# Variants of an antibody Fv against the Ig-like domain of ADGRA3

The target is the Ig-like domain of human adhesion G protein-coupled receptor A3 (ADGRA3).

Target sequence: PSFYMTPSHRQVVFEGDSLPFQCMASYIDQDMQVLWYQDGRIVETDESQGIFVEKNMIHNCSLIASALTISNIQAGSTGNWGCHVQTKRGNNTRTVDIV

Starting Fv, numbered sequentially along each chain: VH: QVQLVQSGAEVKKPGSSVKVSCKASGGAFQIIIISWVRQAPGQGLEYLGEVSLFTGKINYNKKFKGRVTITADKSTSTAYMELSSLRSEDTAVYYCARLELGKGGTVIPLAYWGQGTMVTVSS VL: DVVMTQSPLSLPVTLGQPASISCRSSQSLVDDDGDNLLNWFQQRPGQSPRRLIYKASNRASGVPDRFSGSGSGTDFTLKISRVEAEDVGVYYCMQSYEYPYTFGQGTKLEIK

Predicted structure:
């Protein structure tokens, strides 16, 4: 597939868990970026919140990838999380509900 | 609610430039993508390009790339479209429109439209 | 560029009767997920365009269920099951499969 995210659909978590996310897309232009969000709010690395984002991992010039890790799930970690990619062909997004 | 408010009407002479603004407000998403579309009087719609306010990535309609400049100011949530070397054929209403991102990965292009900005180019 | 062709360009309709507008693209609009990236917009006289249909057949929020979209690949149709006076205006299809996004010529719907 040309664009996907894990986990998908709905993910049940428990307080204290570590939750990794992965977003991957075909690398079809040079200015592509993967953006992460929670309930519509942009998410970036924030060590005080236990959030770690690795951006723009390009594998053999065919894929772009980003990983996001929540190192300690809290009540505030729930919600609709997603990744977004804008390409020369359009805008794509994938989401998951964390409960 | 999502709202797009555009700058006011402009009357310009041939050969000059015009810059139209579009301020976005509302909506749950910080990812804001603004497209520009024009409509000459009595005519159809023509896409000019778009910009992501957060990343600054721009996609132009190549038909206009030499004359259209699209920019964004993330701090004010405002997109701009500047058209240079104006001709009478550029007389049109210029619209901005915003993409909708929804739960479940829904993407709706040009889901919300500004009120339009009339640009009149008269000799 | 993908060329979008609408027919008819002028559509006089009797109140209460159905209306059908055709849109054809010069190439397939099916994306990797199997979705048809074809959109319909309505522009009432003196107003900005508004969204009607996305992904060929999904009604946008607030759009009456008398509007429906269908089709796939290169051939698409917008139908209004019973035309009302408020439906007067110009209808545009738009492909969002690749930049630049392109519109059909528009279909002017009038009450005869």
């Amino acid at each position: 597939p040309s664009f996907y995210m894990t986990p998908s659909h709905r993910q049940v978590v428990f307080e204290g868990d570590s939750l990794p996310f992965q977003c991957m897309a075909s690398y079809i232009d040079q200015d592509m970026q993967v953006l992460w969000y929670q309930d519509g709010r942009i998410v970036e690395t924030d060590e005080s919140q236990g959030i770690f984002v690795e951006k723009n991992m390009i594998h053999n010039c065919s894929l772009i990838a980003s990983a996001l890790t929540i190192s300690n799930i809290q009540a505030g970690s729930t919600g609709n999380w997603g990744c977004h990619v804008q390409t020369k062909r359009g805008n794509n997004t994938r989401t998951v509900d964390i409960v | 609610q999502v709202q797009l408010v555009q700058s006011g009407a402009e009357v310009k002479k041939p050969g000059s430039s015009v810059k139209v603004s579009c301020k976005a407000s509302g909506g749950a998403f910080q990812i804001i993508i603004i497209s520009w579309v024009r409509q000459a009087p009595g005519q159809g719609l023509e896409y000019l390009g778009e910009v992501s306010l957060f990343t600054g990535k721009i996609n132009y309609n190549k038909k206009f790339k030499g004359r259209v400049t699209i920019t964004a100011d993330k701090s004010t949530s405002t997109a701009y479209m500047e058209l240079s070397s104006l001709r009478s054929e550029d007389t049109a209403v210029y619209y901005c429109a915003r993409l909708e991102l929804g739960k479940g990965g829904t993407v709706i292009p040009l889901a919300y439209w500004g009120q339009g900005t009339m640009v009149t180019v008269s000799s | 560029d993908v060329v979008m062709t609408q027919s008819p360009l002028s559509l006089p309709v009797t109140l209460g009767q159905p209306a059908s507008i055709s849109c054809r693209s010069s190439q397939s609009l099916v994306d990797d997920d199997g979705d048809n990236l074809l959109n319909w917009f309505q522009q009432r006289p003196g107003q900005s365009p508004r969204r009607l249909i996305y992904k060929a057949s999904n009604r946008a929020s607030g759009v009456p269920d008398r509007f429906s979209g269908s089709g796939s690949g290169t051939d698409f149709t917008l139908k209004i099951s019973r035309v009302e006076a408020e439906d007067v205006g110009v209808y545009y299809c738009m492909q969002s499969y690749e930049y630049p996004y392109t519109f059909g010529q528009g279909t002017k719907l009038e009450i005869k």

All structures and binding effects described here are computed predictions, and none is a laboratory measurement.

## 1. Heavy-chain E50H

With heavy-chain E50H, computed binding goes down sharply relative to the starting design, which remains the reference. This CDR-H2 glutamate hydrogen-bonds to target Q86, and a histidine ring may be unable to reproduce that geometry. The variant cannot be placed reliably on the target, so its contacts are unknown.

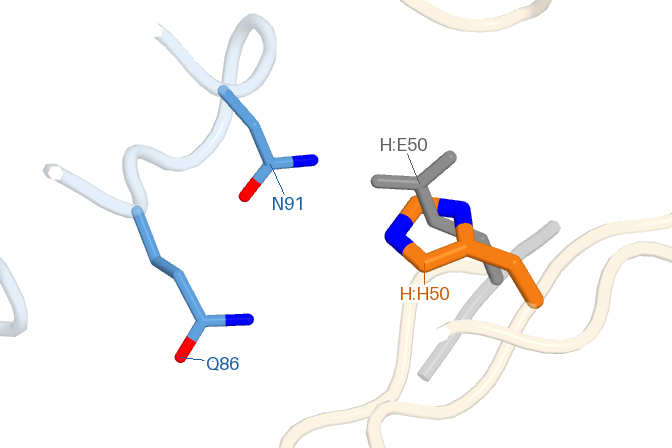
Heavy-chain E50H beside target Q86 and N91, with the old side chain in gray, the new one in orange and target residues in blue. These views use one predicted model apiece and draw its polar contacts as dashes; some don't hold up in repeat predictions, and the text doesn't count them.

## 2. Heavy-chain L99K

Heavy-chain L99K ranks worse than the reference. The leucine, in CDR-H3, rests against target N91, whereas the lysine variant yields no trustworthy complex. A plausible cost is that lysine brings a charge into a sheltered spot.

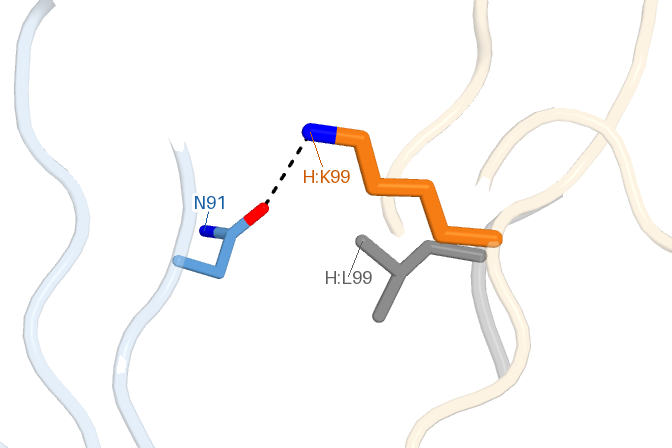
Heavy-chain L99K next to target N91.

## 3. Heavy-chain T55V/G105H/T106L

The predicted effect of heavy-chain T55V/G105H/T106L is positive, and this variant becomes the reference. In CDR-H2, valine keeps the threonine's contacts with target Q33 and L35 while replacing a hydroxyl with a methyl group. In CDR-H3, H105 lies against target R94, where glycine only grazes T93 and T95, and position 106 stays at the margin of target T93.

Nearby, heavy-chain K103 gains a salt bridge to target D97, and heavy-chain G104 pairs its backbone with that of target T95. This variant alone cannot assign the gain to any one edit.

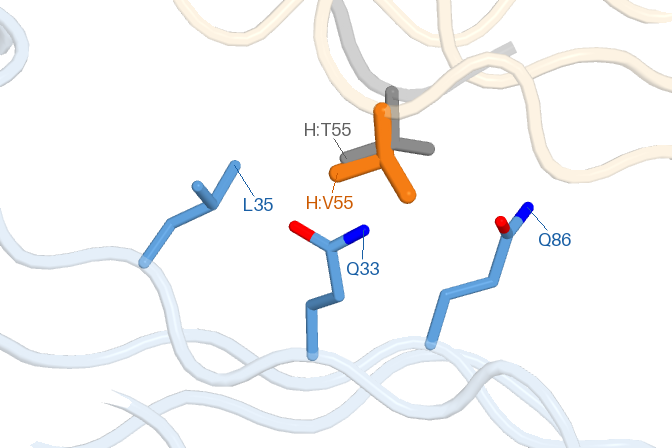
Heavy-chain T55V with target Q33, L35 and Q86.

## 4. Heavy-chain I33Q

Heavy-chain I33Q is predicted to be very harmful. The CDR-H1 isoleucine makes only glancing contact with target H84, Q86 and N91, and the glutamine variant has no dependable binding mode. Such light contacts do not explain the loss, although the nonpolar side chain may help support the antibody's own loops.

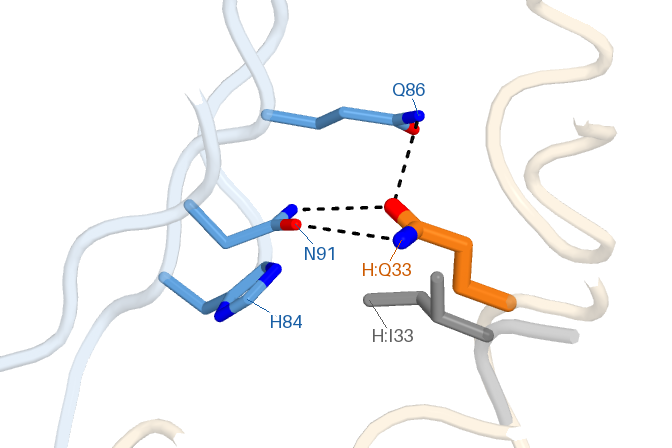
Heavy-chain I33Q near target H84, Q86 and N91.

## 5. Heavy-chain K57R/K103R and light-chain Y101F

Combining heavy-chain K57R/K103R with light-chain Y101F is computed to be unfavorable. The arginines preserve the salt bridges to target D29 and D97, respectively, and R57 adds a hydrogen bond to the backbone of target D31. Light-chain F101 gives up the tyrosine's faint contact with target G90 and N91.

Meanwhile, target Q86 exchanges its hydrogen bond with heavy-chain E50 for one with heavy-chain S52. That rearrangement may outweigh the gains, but the responsible edit is not isolated.

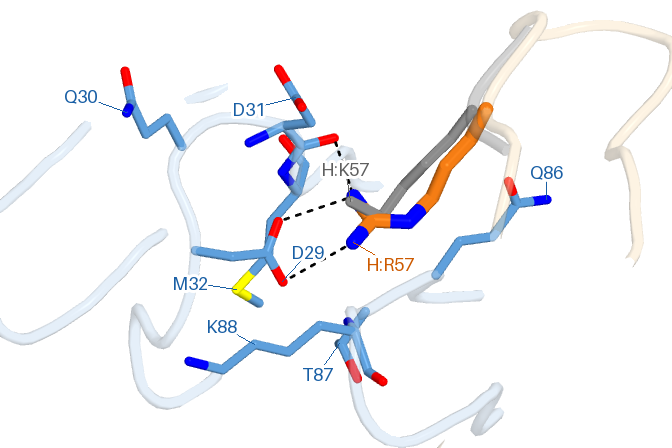
Heavy-chain K57R among target D29, D31, Q86 and T87.

## 6. Heavy-chain Q30Y/L106F and light-chain Y97L

The variant carrying heavy-chain Q30Y/L106F and light-chain Y97L ranks far worse. In the reference, heavy-chain Q30 lies along target R41 and I42 and hydrogen-bonds to the backbone at G40 and I42. Heavy-chain L106 and light-chain Y97 merely brush target T93 and R89, respectively. The glutamine has the most to lose, but with no reliable model of the variant, any of the edits could be responsible.

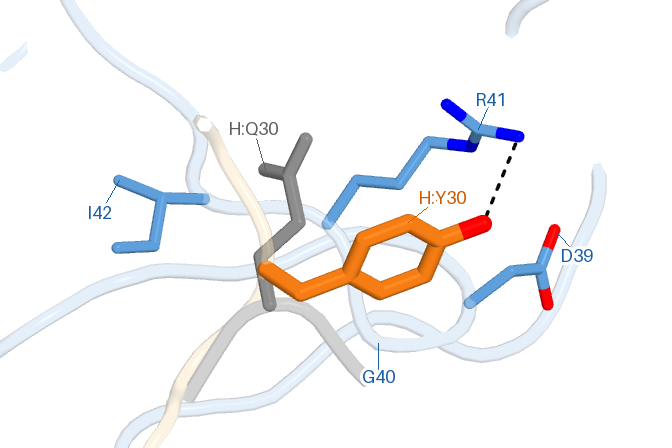
Heavy-chain Q30Y beside target D39, G40, R41 and I42.

## 7. Heavy-chain F54Y

Computed binding goes up with heavy-chain F54Y, which is carried into the reference. The CDR-H2 ring still covers target L35 and I42, and its new hydroxyl hydrogen-bonds to target E44. Tyrosine appears to suit a hydrophobic patch with an acidic residue at its edge, because it adds a polar contact without sacrificing the nonpolar ones.

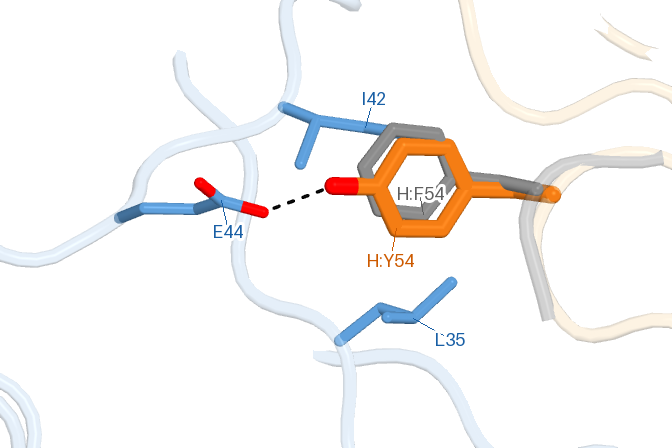
Heavy-chain F54Y with target L35, I42 and E44.

## 8. Heavy-chain I33L/N59W and light-chain Y99L

Heavy-chain I33L/N59W together with light-chain Y99L has a strongly negative predicted effect. Heavy-chain L33 presses more closely on target Q86, while W59 finds no stable contact where asparagine skims target Q86, T87 and K88. Light-chain L99 forms a backbone hydrogen bond with target K88 but lacks the tyrosine's contacts with R89 and G90.

Heavy-chain K57 also shifts, leaving target Q30 and T87 for D31 and the Q86 backbone. The region seems to be reorganized, and the edits cannot be judged separately here.

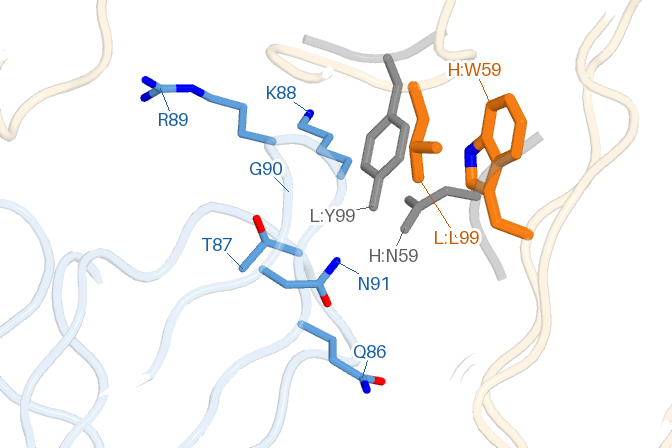
Light-chain Y99L and heavy-chain N59W along target residues Q86 to N91.

## 9. Heavy-chain H105G

Heavy-chain H105G, which restores the starting glycine, ranks worse. Contact with target R94 disappears, as do the salt bridge from heavy-chain K103 to target D97 and the backbone pairing of heavy-chain G104 with target T95. These are the interactions gained in variant 3, which suggests that histidine helps hold CDR-H3 against the target strand better than flexible glycine does.

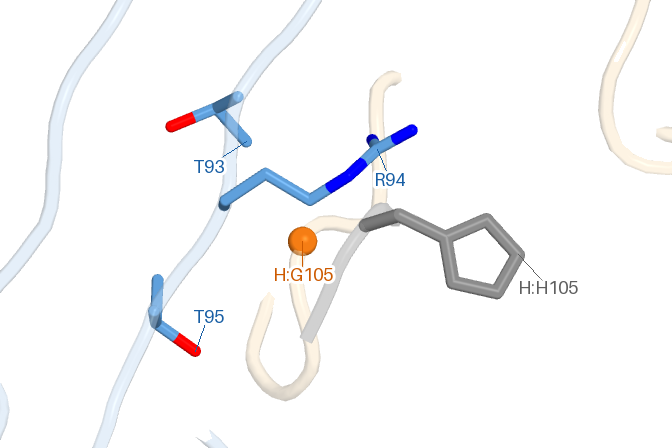
Heavy-chain H105G next to target T93, R94 and T95.

## 10. Heavy-chain K103S

Heavy-chain K103S is predicted to be harmful. Lysine stretches past target N80 and pairs its charge with D97, whereas serine scarcely reaches target N80 and T95. The loss probably reflects the missing length, the missing charge or both.

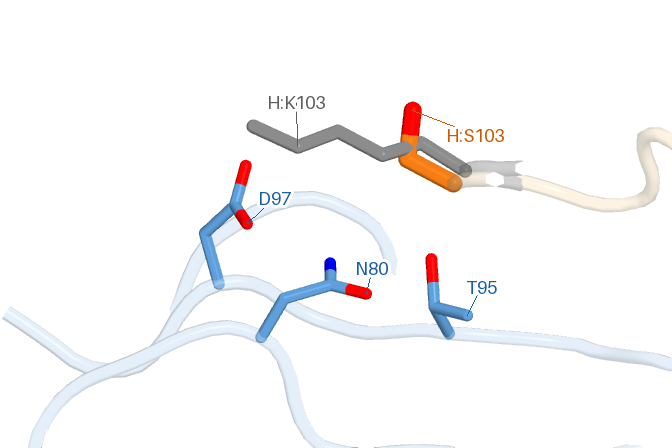
Heavy-chain K103S with target N80, T95 and D97.

## 11. Heavy-chain I33V/G104E and light-chain Y99F

Heavy-chain I33V/G104E with light-chain Y99F is predicted to be harmless, ranking about level with the reference, which is retained. Heavy-chain V33 keeps the isoleucine's light contacts. Heavy-chain E104 preserves the backbone bonding to target T95 and adds a hydrogen bond to target H9. Light-chain F99 stays on target K88 and R89 but leaves G90. The edits may each be neutral, or their effects may cancel.

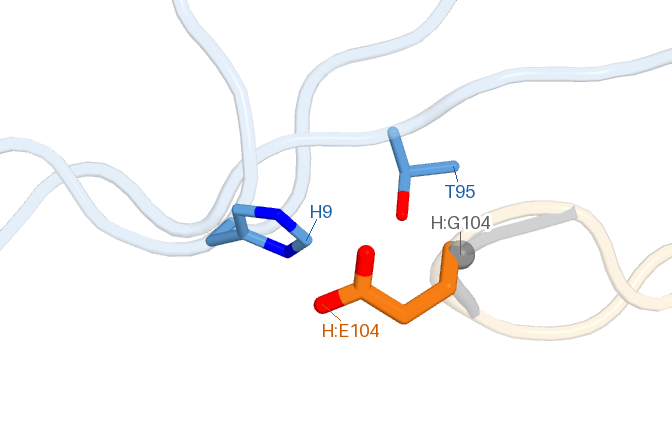
Heavy-chain G104E with target H9 and T95.

## 12. Light-chain Y99L

On its own, light-chain Y99L is computed to be favorable and joins the reference. The CDR-L3 tyrosine spans target K88, R89 and G90, while leucine sits on just R89 and G90. Heavy-chain K57 gains contact with target D31 and a backbone hydrogen bond to Q86.

The smaller side chain may let this target loop settle more comfortably. The loss in variant 8 therefore likely arises from heavy-chain I33L, N59W or the way the edits combine.

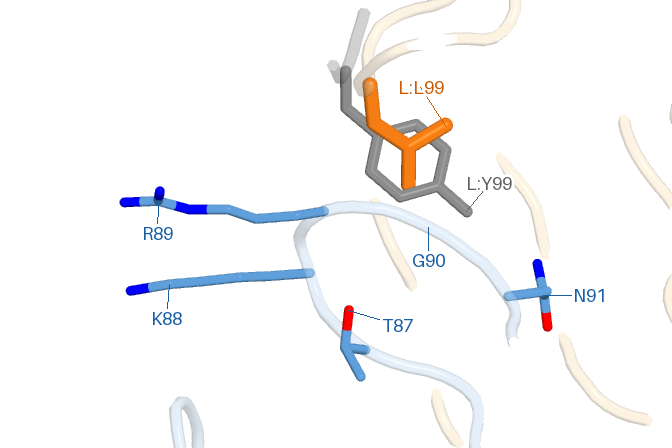
Light-chain Y99L beside target residues T87 to N91.

## 13. Heavy-chain H105G

Applied to the updated reference, heavy-chain H105G again sends computed binding down. Glycine makes its own backbone hydrogen bond to target T95, but the histidine's contact with R94 is gone. The heavy-chain K103 salt bridge and G104 backbone pairing are lost once more, and light-chain L99 slips off target G90. The repetition supports a role for histidine in organizing CDR-H3.

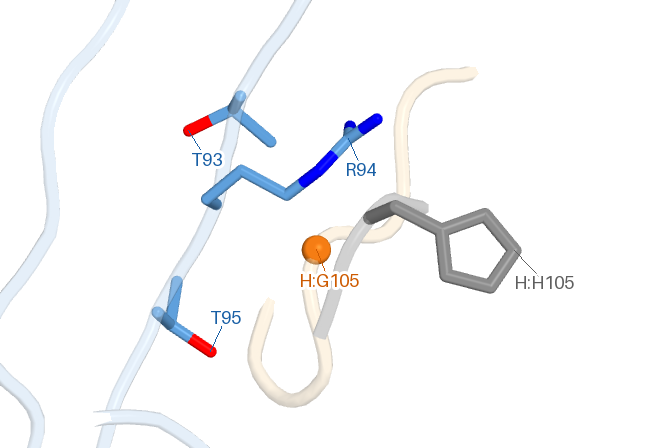
Heavy-chain H105G alongside target T93, R94 and T95.

## 14. Heavy-chain Q30E/L101I/H105G

For heavy-chain Q30E/L101I/H105G, the predicted effect is negative. E30 reproduces the glutamine's contacts with target G40, R41 and I42, and I101 meets target H84 and T93 as leucine does. With G105, CDR-H3 again loses its hold on target R94, D97 and the T95 backbone, and here on N80 as well. H105G could account for the outcome, leaving the effects of the other edits unresolved.

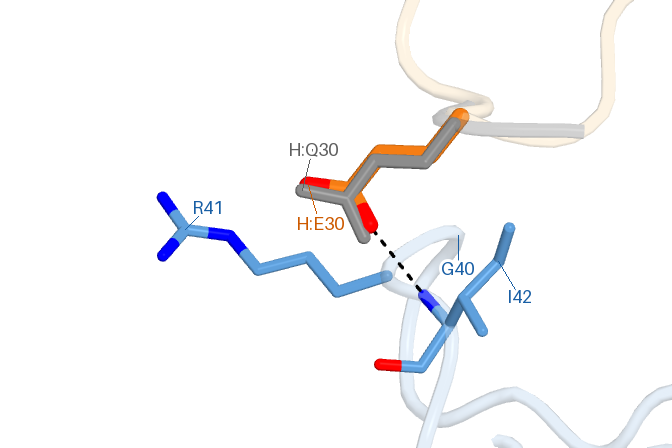
Heavy-chain Q30E near target G40, R41 and I42.

## 15. Heavy-chain E50Q

Heavy-chain E50Q is computed to be highly unfavorable. In the current reference, glutamate hydrogen-bonds to target Q86 and N91, while glutamine hardly engages Q86. Heavy-chain N59 turns from the target T87 backbone to Q86, heavy-chain K57 loses its backbone bond to Q86, and heavy-chain V107 leaves target N92.

Glutamine is nearly the same size as glutamate, so this result, with E50H, points to a need for the carboxylate as an acceptor for the target's amides.

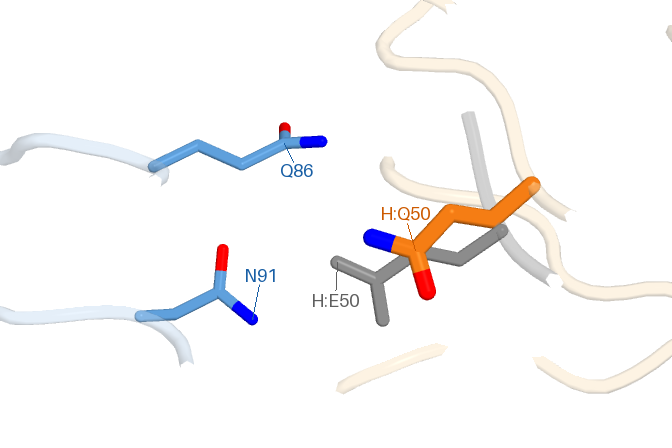
Heavy-chain E50Q facing target Q86 and N91.

## 16. Heavy-chain F29M

Heavy-chain F29M is predicted to be helpful and is kept. In CDR-H1, methionine lies against target Y37 and G40 just as phenylalanine does, while heavy-chain K57 loses its backbone hydrogen bond to target Q86. These contacts do not explain the gain, though a flexible side chain may fit the surface more closely.

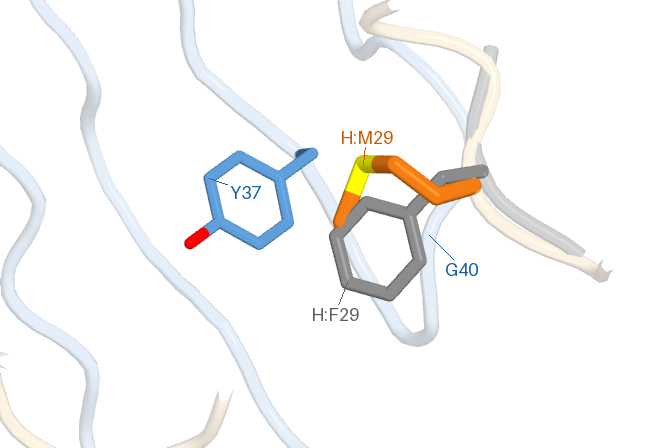
Heavy-chain F29M with target Y37 and G40.

## The final design and what the predictions favor

Variant 16 is the best design and ranks far better than the start. It carries heavy-chain F29M/F54Y/T55V/G105H/T106L and light-chain Y99L.

Final sequence: VH: QVQLVQSGAEVKKPGSSVKVSCKASGGAMQIIIISWVRQAPGQGLEYLGEVSLYVGKINYNKKFKGRVTITADKSTSTAYMELSSLRSEDTAVYYCARLELGKGHLVIPLAYWGQGTMVTVSS VL: DVVMTQSPLSLPVTLGQPASISCRSSQSLVDDDGDNLLNWFQQRPGQSPRRLIYKASNRASGVPDRFSGSGSGTDFTLKISRVEAEDVGVYYCMQSYELPYTFGQGTKLEIK

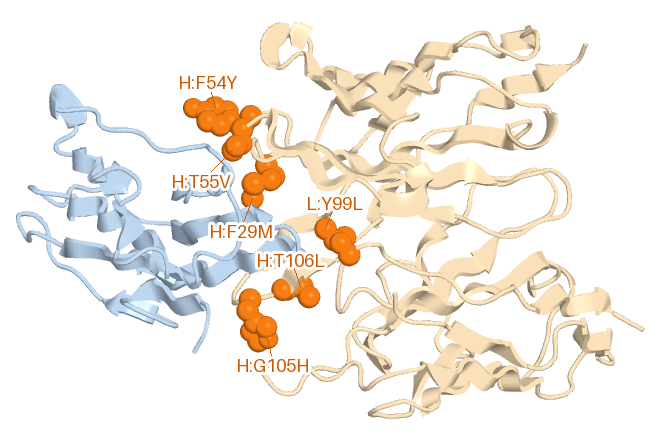
The final complex, with the target in pale blue, the Fv in pale orange and side chains that differ from the start as orange spheres.

Around target L35, Y37 and I42, the predictions favor nonpolar cover from heavy-chain M29, I31 and V55, with Y54 also offering a hydroxyl to target E44. Heavy-chain Q30 fastens the adjoining target backbone. At target Q86 and N91, they favor the carboxylate of heavy-chain E50, with leucine rather than lysine at heavy-chain 99. Nearby, heavy-chain K57 pairs with target D29.

Along the target strand from N91 to D97, the preferred CDR-H3 has nonpolar L101 and V107, backbone pairing at 104 and histidine at 105. Lysine outranks serine at heavy-chain 103, although the final model shows it against target N80 without the D97 salt bridge. Light-chain D32 and D33 meet target S2 and R94, and leucine is favored over tyrosine at light-chain 99, against target R89 and G90.

The predictions argue against histidine or glutamine at heavy-chain 50, glutamine at heavy-chain 33 and glycine at heavy-chain 105.